# Reviewing a minibinder against a DUF1285 domain-containing protein

The starting design was a 73-residue helical minibinder that rested its first and third helices on a DUF1285 domain-containing protein from Syntrophobacteraceae.

Target sequence: MSDNTLPSDQAHAHATPANEEDVLIFVDREGDWFYGNRPIIRKEILETFYQCLRLTRDGRYVLEWQGRLYPIAVADTPFVITRVDHLTDEFGRAQIQLTFKHLSETEILDPSTLWVGPENVLYCRVRQSRFPARFSRPAYYQVAQWIEPVDHARFALRLGDGLYPIAQPPDDAAAAPSRL

Starting design: MSEEEKEKLKEKMKELEEKMMELFEEYNENGVDKEEMKKLIEEAKEMMKNPKVAKMSYKQSVALLLLTVAVQQ

Co-folded model of the target and the binder:
């Protein structure tokens, strides 16, 4: 669970820590990208941005392009899952395939990375655990078909014979998870 | 370079920024021909070769980012 931030960070933000209002590219919580108040809508541009996306050690998002780093702001997660598909491989093992907003390439869920965050939103990690991803409401309703209670307070994802606990917030949100 | 020349160069860079963003918006919405974008990119790069040009503002750098990404497609 990569957090923020290690450290302070100031050394990694390009010249912007004191001027955070200078960050002009923004990803909102629905996964839509903007320059200023203008949406960026061309898929080929957005796919390039996802290929250039990096997360610094201090927890800041940047685009790396032609030898330069461009800080961006991300409201929640840069990846938003819009659909899941339940698959069975040729050996009968169940998998969940993730489809992301703006991207043609899909990814197989690593179910050990699932967690519930604020407002009962489901998350996982993607791209070899380098980035968090948020399940959209429709994607959550799809994946919930395979979520079952483990005991009176915890839930897990069932994939064939595998059962993968869904991590909960550690302290302050010991509230029992609701149906995800 | 005099202060007047610095101000003219600054104004020209701002005009170039605005043209780059206008073409990016056209590409973003309509997928227009990239040749005009390439010409503006080269113009911006030539202006930045002048060692007396103030470095691009962050906004100008982002405009160049957006246009160069668009051209690569």
């Amino acid at each position: 669970m990569s957090d923020n931030t290690l450290p302070s960070d100031q050394a990694h933000a390009h010249a912007t820590p004191a001027n955070e209002e200078d960050v002009l590219i923004f990803v909102d919580r629905e996964g839509d990208w903007f320059y200023g108040n203008r949406p960026i809508i061309r898929k080929e541009i957005l796919e390039t941005f996802y290929q250039c996306l990096r997360l610094t050690r201090d927890g800041r998002y940047v685009l790396e392009w032609q030898g330069r780093l461009y800080p961006i702001a991300v409201a929640d997660t840069p990846f938003v899952i819009t659909r899941v598909d339940h698959l069975t491989d040729e050996f009968g093992r169940a998998q969940i395939q993730l489809t992301f907003k703006h991207l043609s390439e899909t990814e197989i869920l690593d179910p050990s990375t699932l967690w519930v965050g604020p407002e009962n939103v489901l998350y996982c990690r993607v791209r070899q655990s380098r980035f968090p991803a948020r399940f959209s409401r429709p994607a959550y309703y799809q994946v919930a078909q395979w979520i079952e209670p483990v005991d009176h307070a915890r839930f897990a994802l069932r994939l064939g014979d595998g059962l993968y606990p869904i991590a909960q917030p550690p302290d302050d949100a010991a509230a029992a998870p609701s149906r995800l | 370079m005099s202060e007047e020349e610095k101000e003219k160069l600054k104004e020209k860079m701002k005009e170039l920024e605005e043209k780059m963003m206008e073409l990016f918006e056209e590409y973003n919405e309509n997928g227009v021909d990239k040749e005009e974008m390439k010409k503006l990119i080269e113009e911006a790069k030539e202006m930045m070769k002048n060692p007396k040009v103030a470095k691009m503002s962050y906004k100008q750098s982002v405009a160049l980012l957006l246009l160069t990404v668009a051209v690569q497609q």

The binder's first helix ran along the target's loop from Arg38 to Arg42. Its third helix laid Val62, Leu65, Leu66 and Val69 against a hydrophobic patch including target Ile25, Tyr35, Phe49 and Trp65.

All structures and outcomes here were computed from models of the interface, not measured. Each variant was built from and compared with the template, the best design up to that point. Residues belong to the binder unless marked as the target's.

## Lysine in place of Glu25, tryptophan in place of Tyr27, isoleucine in place of Leu65

This variant ranked far worse and could not be placed reliably on the target. Glu25 had formed a salt bridge with target Arg38, Tyr27 had hydrogen-bonded to target Glu44, and Leu65 had packed against target Trp65 and Tyr70. Charge repulsion or a poorer fit could be responsible.

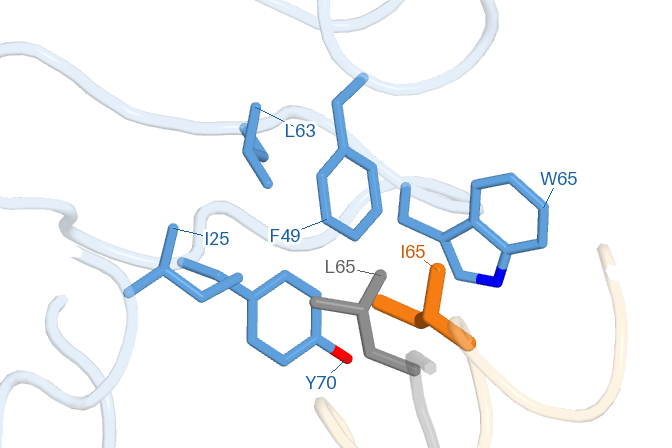
Isoleucine (orange) in place of Leu65 (gray), with target residues including Trp65 and Tyr70 in blue. These views use one predicted model apiece and draw its polar contacts as dashes; a bond that most other predictions lack is treated as absent in the text.

## Aspartate in place of Asn28, tyrosine in place of Val53, arginine in place of Lys59, glutamate in place of Thr68

The ranking hardly moved, so the template stayed. Asn28 had hydrogen-bonded to the target backbone at Pro39 and Ile41; aspartate did so at Ile41 and Arg42. Glu68 kept threonine's hydrogen bond to target Trp65, Arg59 only grazed target Leu24, and position 53 made no lasting contact.

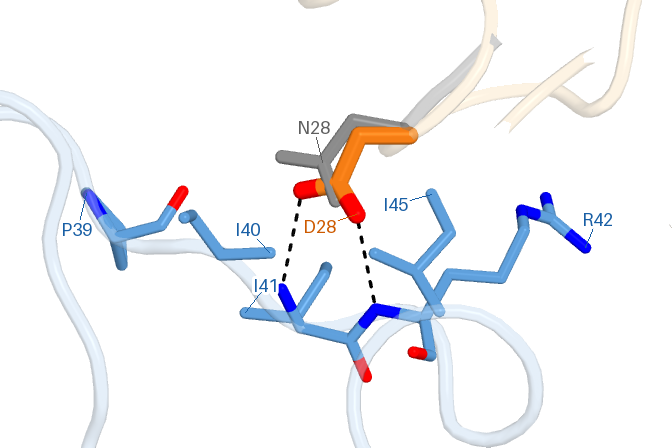
Aspartate in place of Asn28, beside target Pro39 through Arg42.

## Valine in place of Met21, lysine in place of Tyr58, phenylalanine in place of Ser61

These mutations ranked worse. Tyr58 had packed against target Asp22, Val23, Leu24 and Pro71, whereas lysine only brushed target Glu21 and Asp22. Val21 still met target Tyr35 and Phe61 reached target Arg68, which apparently did not make up the loss.

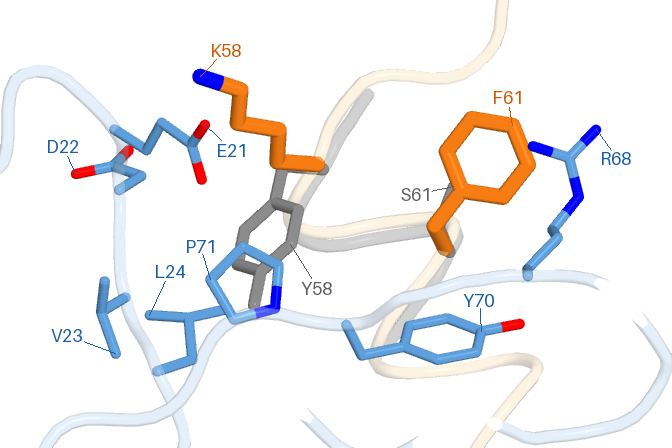
Lysine in place of Tyr58 and phenylalanine in place of Ser61, near target Asp22, Arg68 and Pro71.

## Valine in place of Met21, glutamine in place of Tyr27, glutamate in place of Asn28, leucine in place of Tyr58

Predicted binding was far weaker, and no dependable pose emerged. Two aromatic contacts and Asn28's short polar side chain went at once, so the cause could not be singled out.

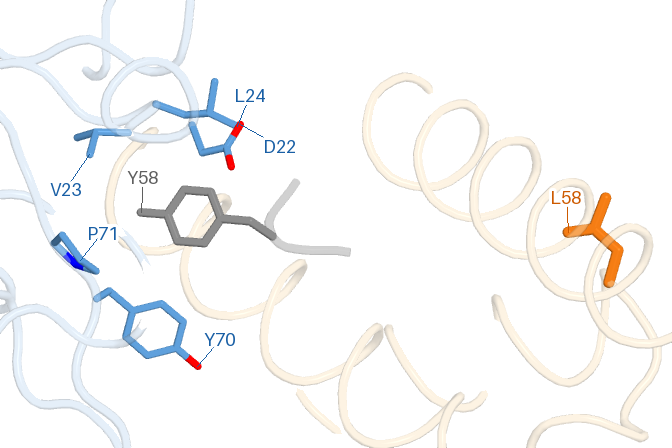
Leucine in place of Tyr58, laid onto the template's pose near target Asp22, Leu24 and Pro71.

## Leucine in place of Met21, phenylalanine in place of Leu66, isoleucine in place of Val69

The variant ranked level with the template and was set aside. Phe66 added target Ile25 to leucine's contacts, but Ile69 lost target Ile45 and Leu21 drew back from target Tyr35. Gains and losses may have cancelled.

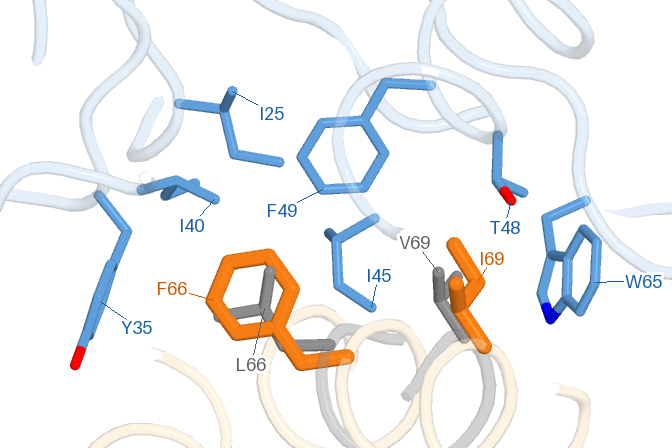
Phenylalanine in place of Leu66 and isoleucine in place of Val69, near target Tyr35, Phe49 and Trp65.

## Lysine in place of Glu29, glutamine in place of Thr68, alanine in place of Gln72

This variant ranked better and became the template. Gln68 kept the hydrogen bond to target Trp65 and added packing, perhaps through its longer reach, while Ala72 preserved contact with the same ring. Lys29 lay lightly against target Arg42. Elsewhere, Ser61 gained a hydrogen bond to target Arg68, and Glu25 traded its salt bridge for a hydrogen bond to target Tyr35.

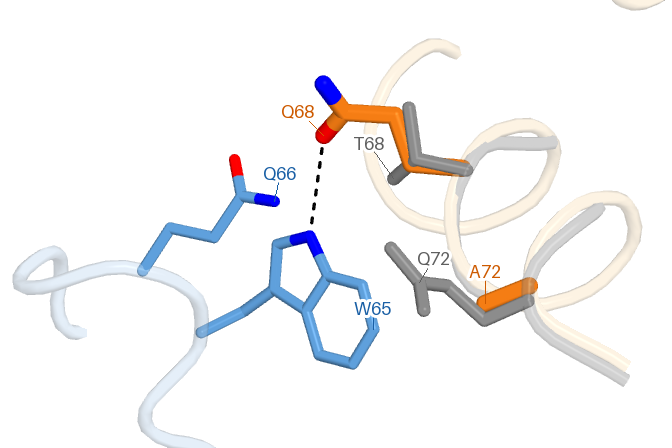
Glutamine in place of Thr68 and alanine in place of Gln72, beside target Trp65 and Gln66.

## Glutamate in place of Met21, glutamine in place of Tyr58, arginine in place of Ser61, phenylalanine in place of Leu65

The design was predicted to bind more tightly, and all four mutations were carried forward. Where leucine had met only target Trp65 and Tyr70, Phe65 also reached target Ile25, Phe49 and Leu63, as suits a larger nonpolar ring. Glu21 added a hydrogen bond to target Tyr35. Together these plausibly outweighed the loss of Tyr58's packing and the hydrogen bonds at positions 25, 61 and 68.

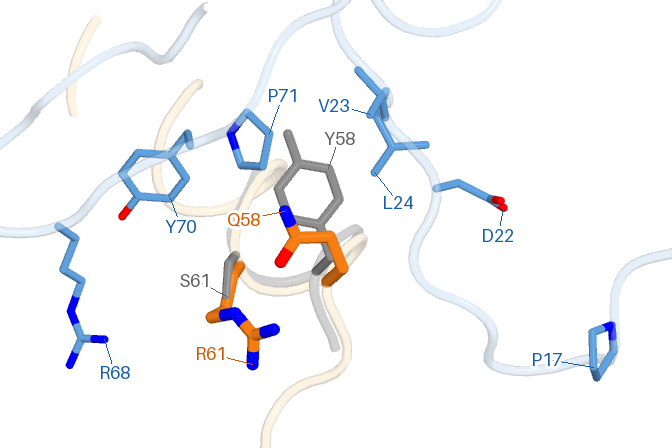
Glutamine in place of Tyr58 and arginine in place of Ser61, near target Asp22, Tyr70 and Pro71.

## Glutamine in place of Glu25, tyrosine in place of Phe65, asparagine in place of Gln73

This combination ranked worse. Tyr65 lost target Ile25, possibly because its hydroxyl suited the nonpolar patch poorly. The shorter Asn73 gave up glutamine's hydrogen bond to target Thr48, while Gln25 still packed against target Arg38.

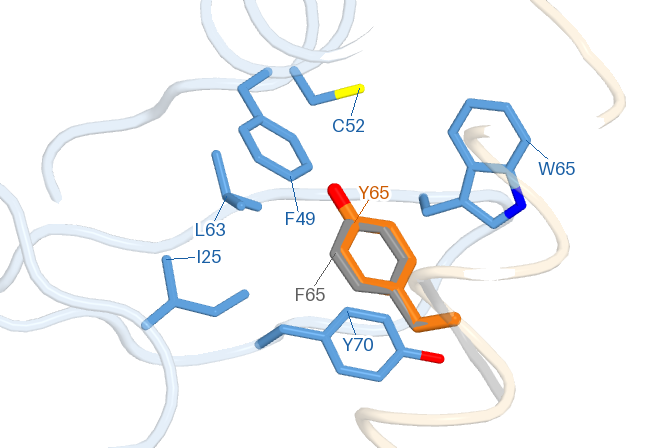
Tyrosine in place of Phe65, among target Ile25, Phe49, Leu63, Trp65 and Tyr70.

## Valine in place of Leu9, glycine in place of Asp33, proline in place of Ala54

The result ranked better and became the template. None of these positions held a lasting target contact before or after, so contacts did not explain the gain. Glycine and proline, both in loops, may have favored turns that position the helices.

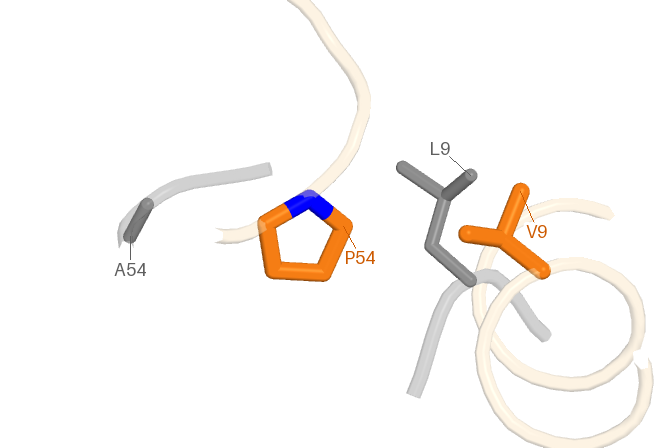
Valine in place of Leu9 and proline in place of Ala54, with no target residue close enough to draw.

## Proline in place of Glu21, isoleucine in place of Phe24, histidine in place of Gln58

Binding was predicted to weaken. Pro21 exchanged glutamate's contacts with target Tyr35 for a backbone hydrogen bond to target Arg38, and may have strained the helix. Ile24 met target Tyr35 rather than Ile40 and Ile45, and Tyr27 lost its bond to target Glu44. His58 retained the hydrogen bond Gln58 made to target Asp22's backbone, so the first helix was the likelier culprit.

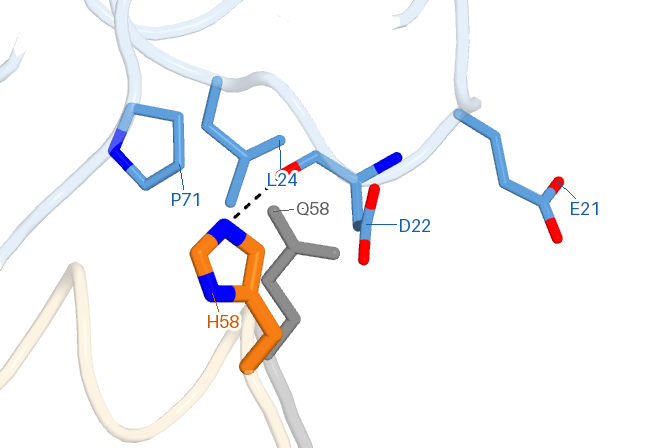
Histidine in place of Gln58, near target Glu21, Asp22, Leu24 and Pro71.

## Isoleucine in place of Tyr27, tryptophan in place of Phe65, leucine in place of Ala70

The variant ranked far worse. Ile27 kept a backbone hydrogen bond but lost tyrosine's side-chain contacts with target Arg42, Glu44 and Ile45. Binder Trp65, perhaps too bulky, no longer reached target Ile25 or Phe49. Leu70's new packing against target Ile45 did not compensate.

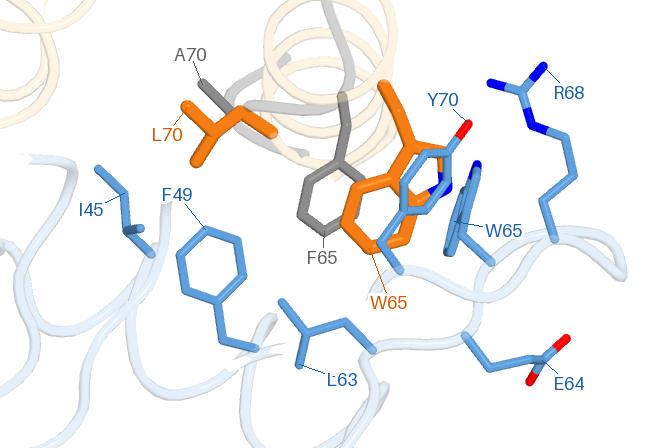
Tryptophan in place of Phe65 and leucine in place of Ala70, near target Ile45, Phe49 and Trp65.

## Aspartate in place of Asn28, valine in place of Ile41, arginine in place of Lys59

The ranking was essentially unchanged, as was the template. Asp28 lost the hydrogen bond to target Pro39, probably because a carboxylate cannot donate one, but kept those to target Ile41 and Arg42. Arg59 packed against target Leu24 as lysine had, and position 41 stayed outside the interface.

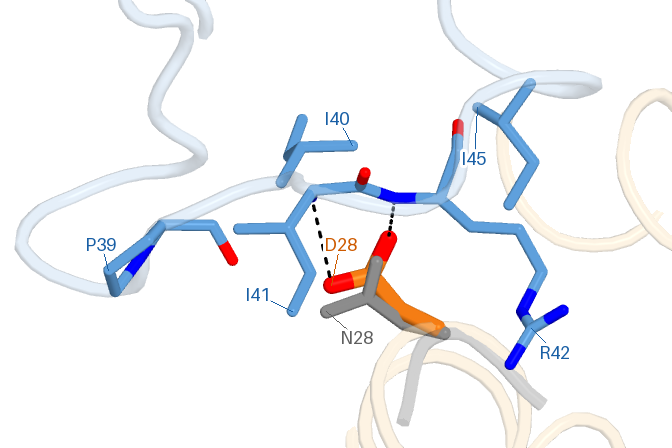
Aspartate in place of Asn28, alongside target Pro39, Ile41 and Arg42.

## Arginine in place of Glu25, isoleucine in place of Asn28, histidine in place of Arg61, isoleucine in place of Val69

This variant was predicted to bind far more weakly. Ile28 lost all of asparagine's hydrogen bonds, and Arg25 brought a like charge close to target Arg38. His61 gained a hydrogen bond to target Arg68, while Ile69 again lost target Ile45. Since Ile69 had appeared in a neutral variant, positions 25 and 28 were the stronger suspects.

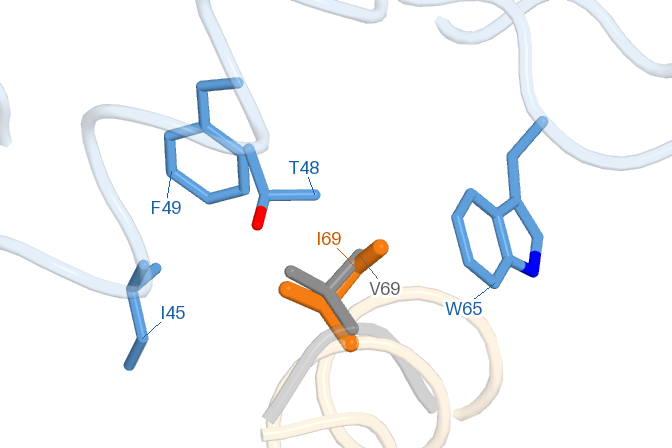
Isoleucine in place of Val69, among target Ile45, Thr48, Phe49 and Trp65.

## Aspartate in place of Asn28, arginine in place of Lys59, glutamate in place of Gln68

These mutations ranked about the same and were not kept. Asp28 and Arg59 repeated their contacts with the target's loops. Glu68 restored a hydrogen bond to target Trp65, but Val69 lost target Ile45.

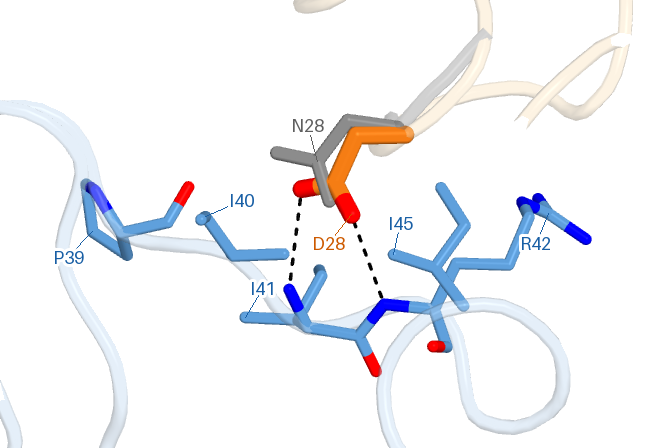
Aspartate in place of Asn28, with target Pro39 through Arg42 and Ile45.

## Arginine in place of Lys29, histidine in place of Phe65, alanine in place of Val69

The variant ranked far worse, and its pose shifted. His65 retained only target Tyr70, Ala69 retained only target Trp65, and Arg29 lost the backbone hydrogen bond to target Arg42. Smaller side chains, one of them polar, probably left the hydrophobic patch underfilled.

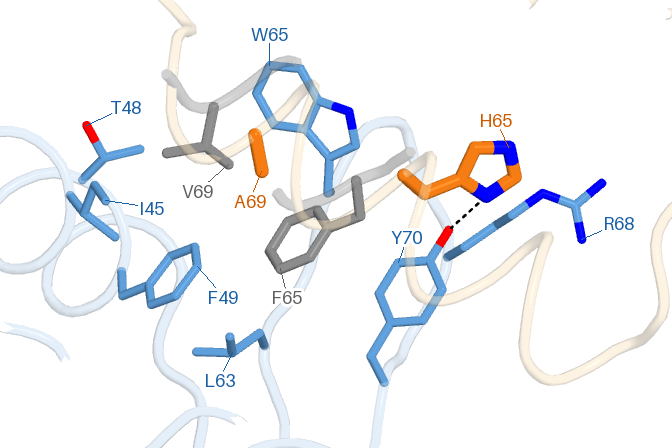
Histidine in place of Phe65 and alanine in place of Val69, near target Phe49, Trp65 and Tyr70.

## The design carried forward

The best design was the variant that introduced Val9, Gly33 and Pro54. It also inherited Glu21, Lys29, Gln58, Arg61, Phe65, Gln68 and Ala72. It ranked far better than the start, and its interface was predicted with confidence.

Final design: MSEEEKEKVKEKMKELEEKMEELFEEYNKNGVGKEEMKKLIEEAKEMMKNPKVPKMSQKQRVALFLLQVAVAQ

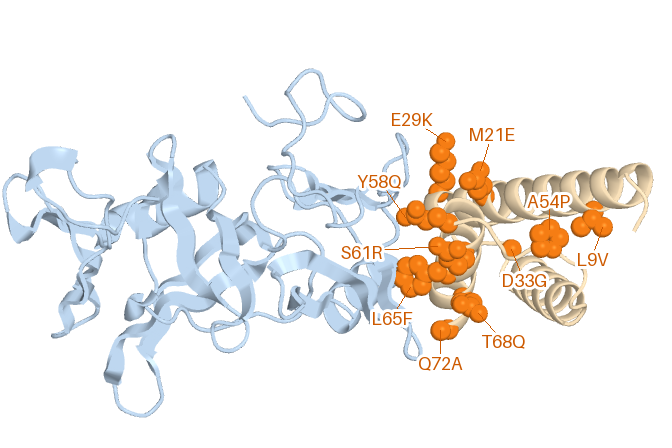
The final complex, with the target pale blue, the binder pale orange and side chains that differ from the start as orange spheres.

## What this target wants

Because mutations came in groups, each preference is an inference. The predictions favored filling the target's hydrophobic patch with Phe65, flanked by Val62, Leu66 and Val69. Variants with tyrosine, tryptophan or histidine at 65 all ranked worse and lost that position's contact with target Ile25.

On the first helix, they favored Phe24 against target Ile40 and Ile45, Tyr27 reaching target Glu44, and a short polar side chain at 28, asparagine or aspartate, bonding to the target's loop backbone. At the edges, Glu21 and Gln73 supplied hydrogen bonds to target Tyr35 and Thr48. Neither Tyr58 nor the Glu25 salt bridge appeared essential.

The predictions argued against a positive charge at 25 near target Arg38, replacing Tyr27, proline at 21, isoleucine or glutamate at 28, and alanine at 69.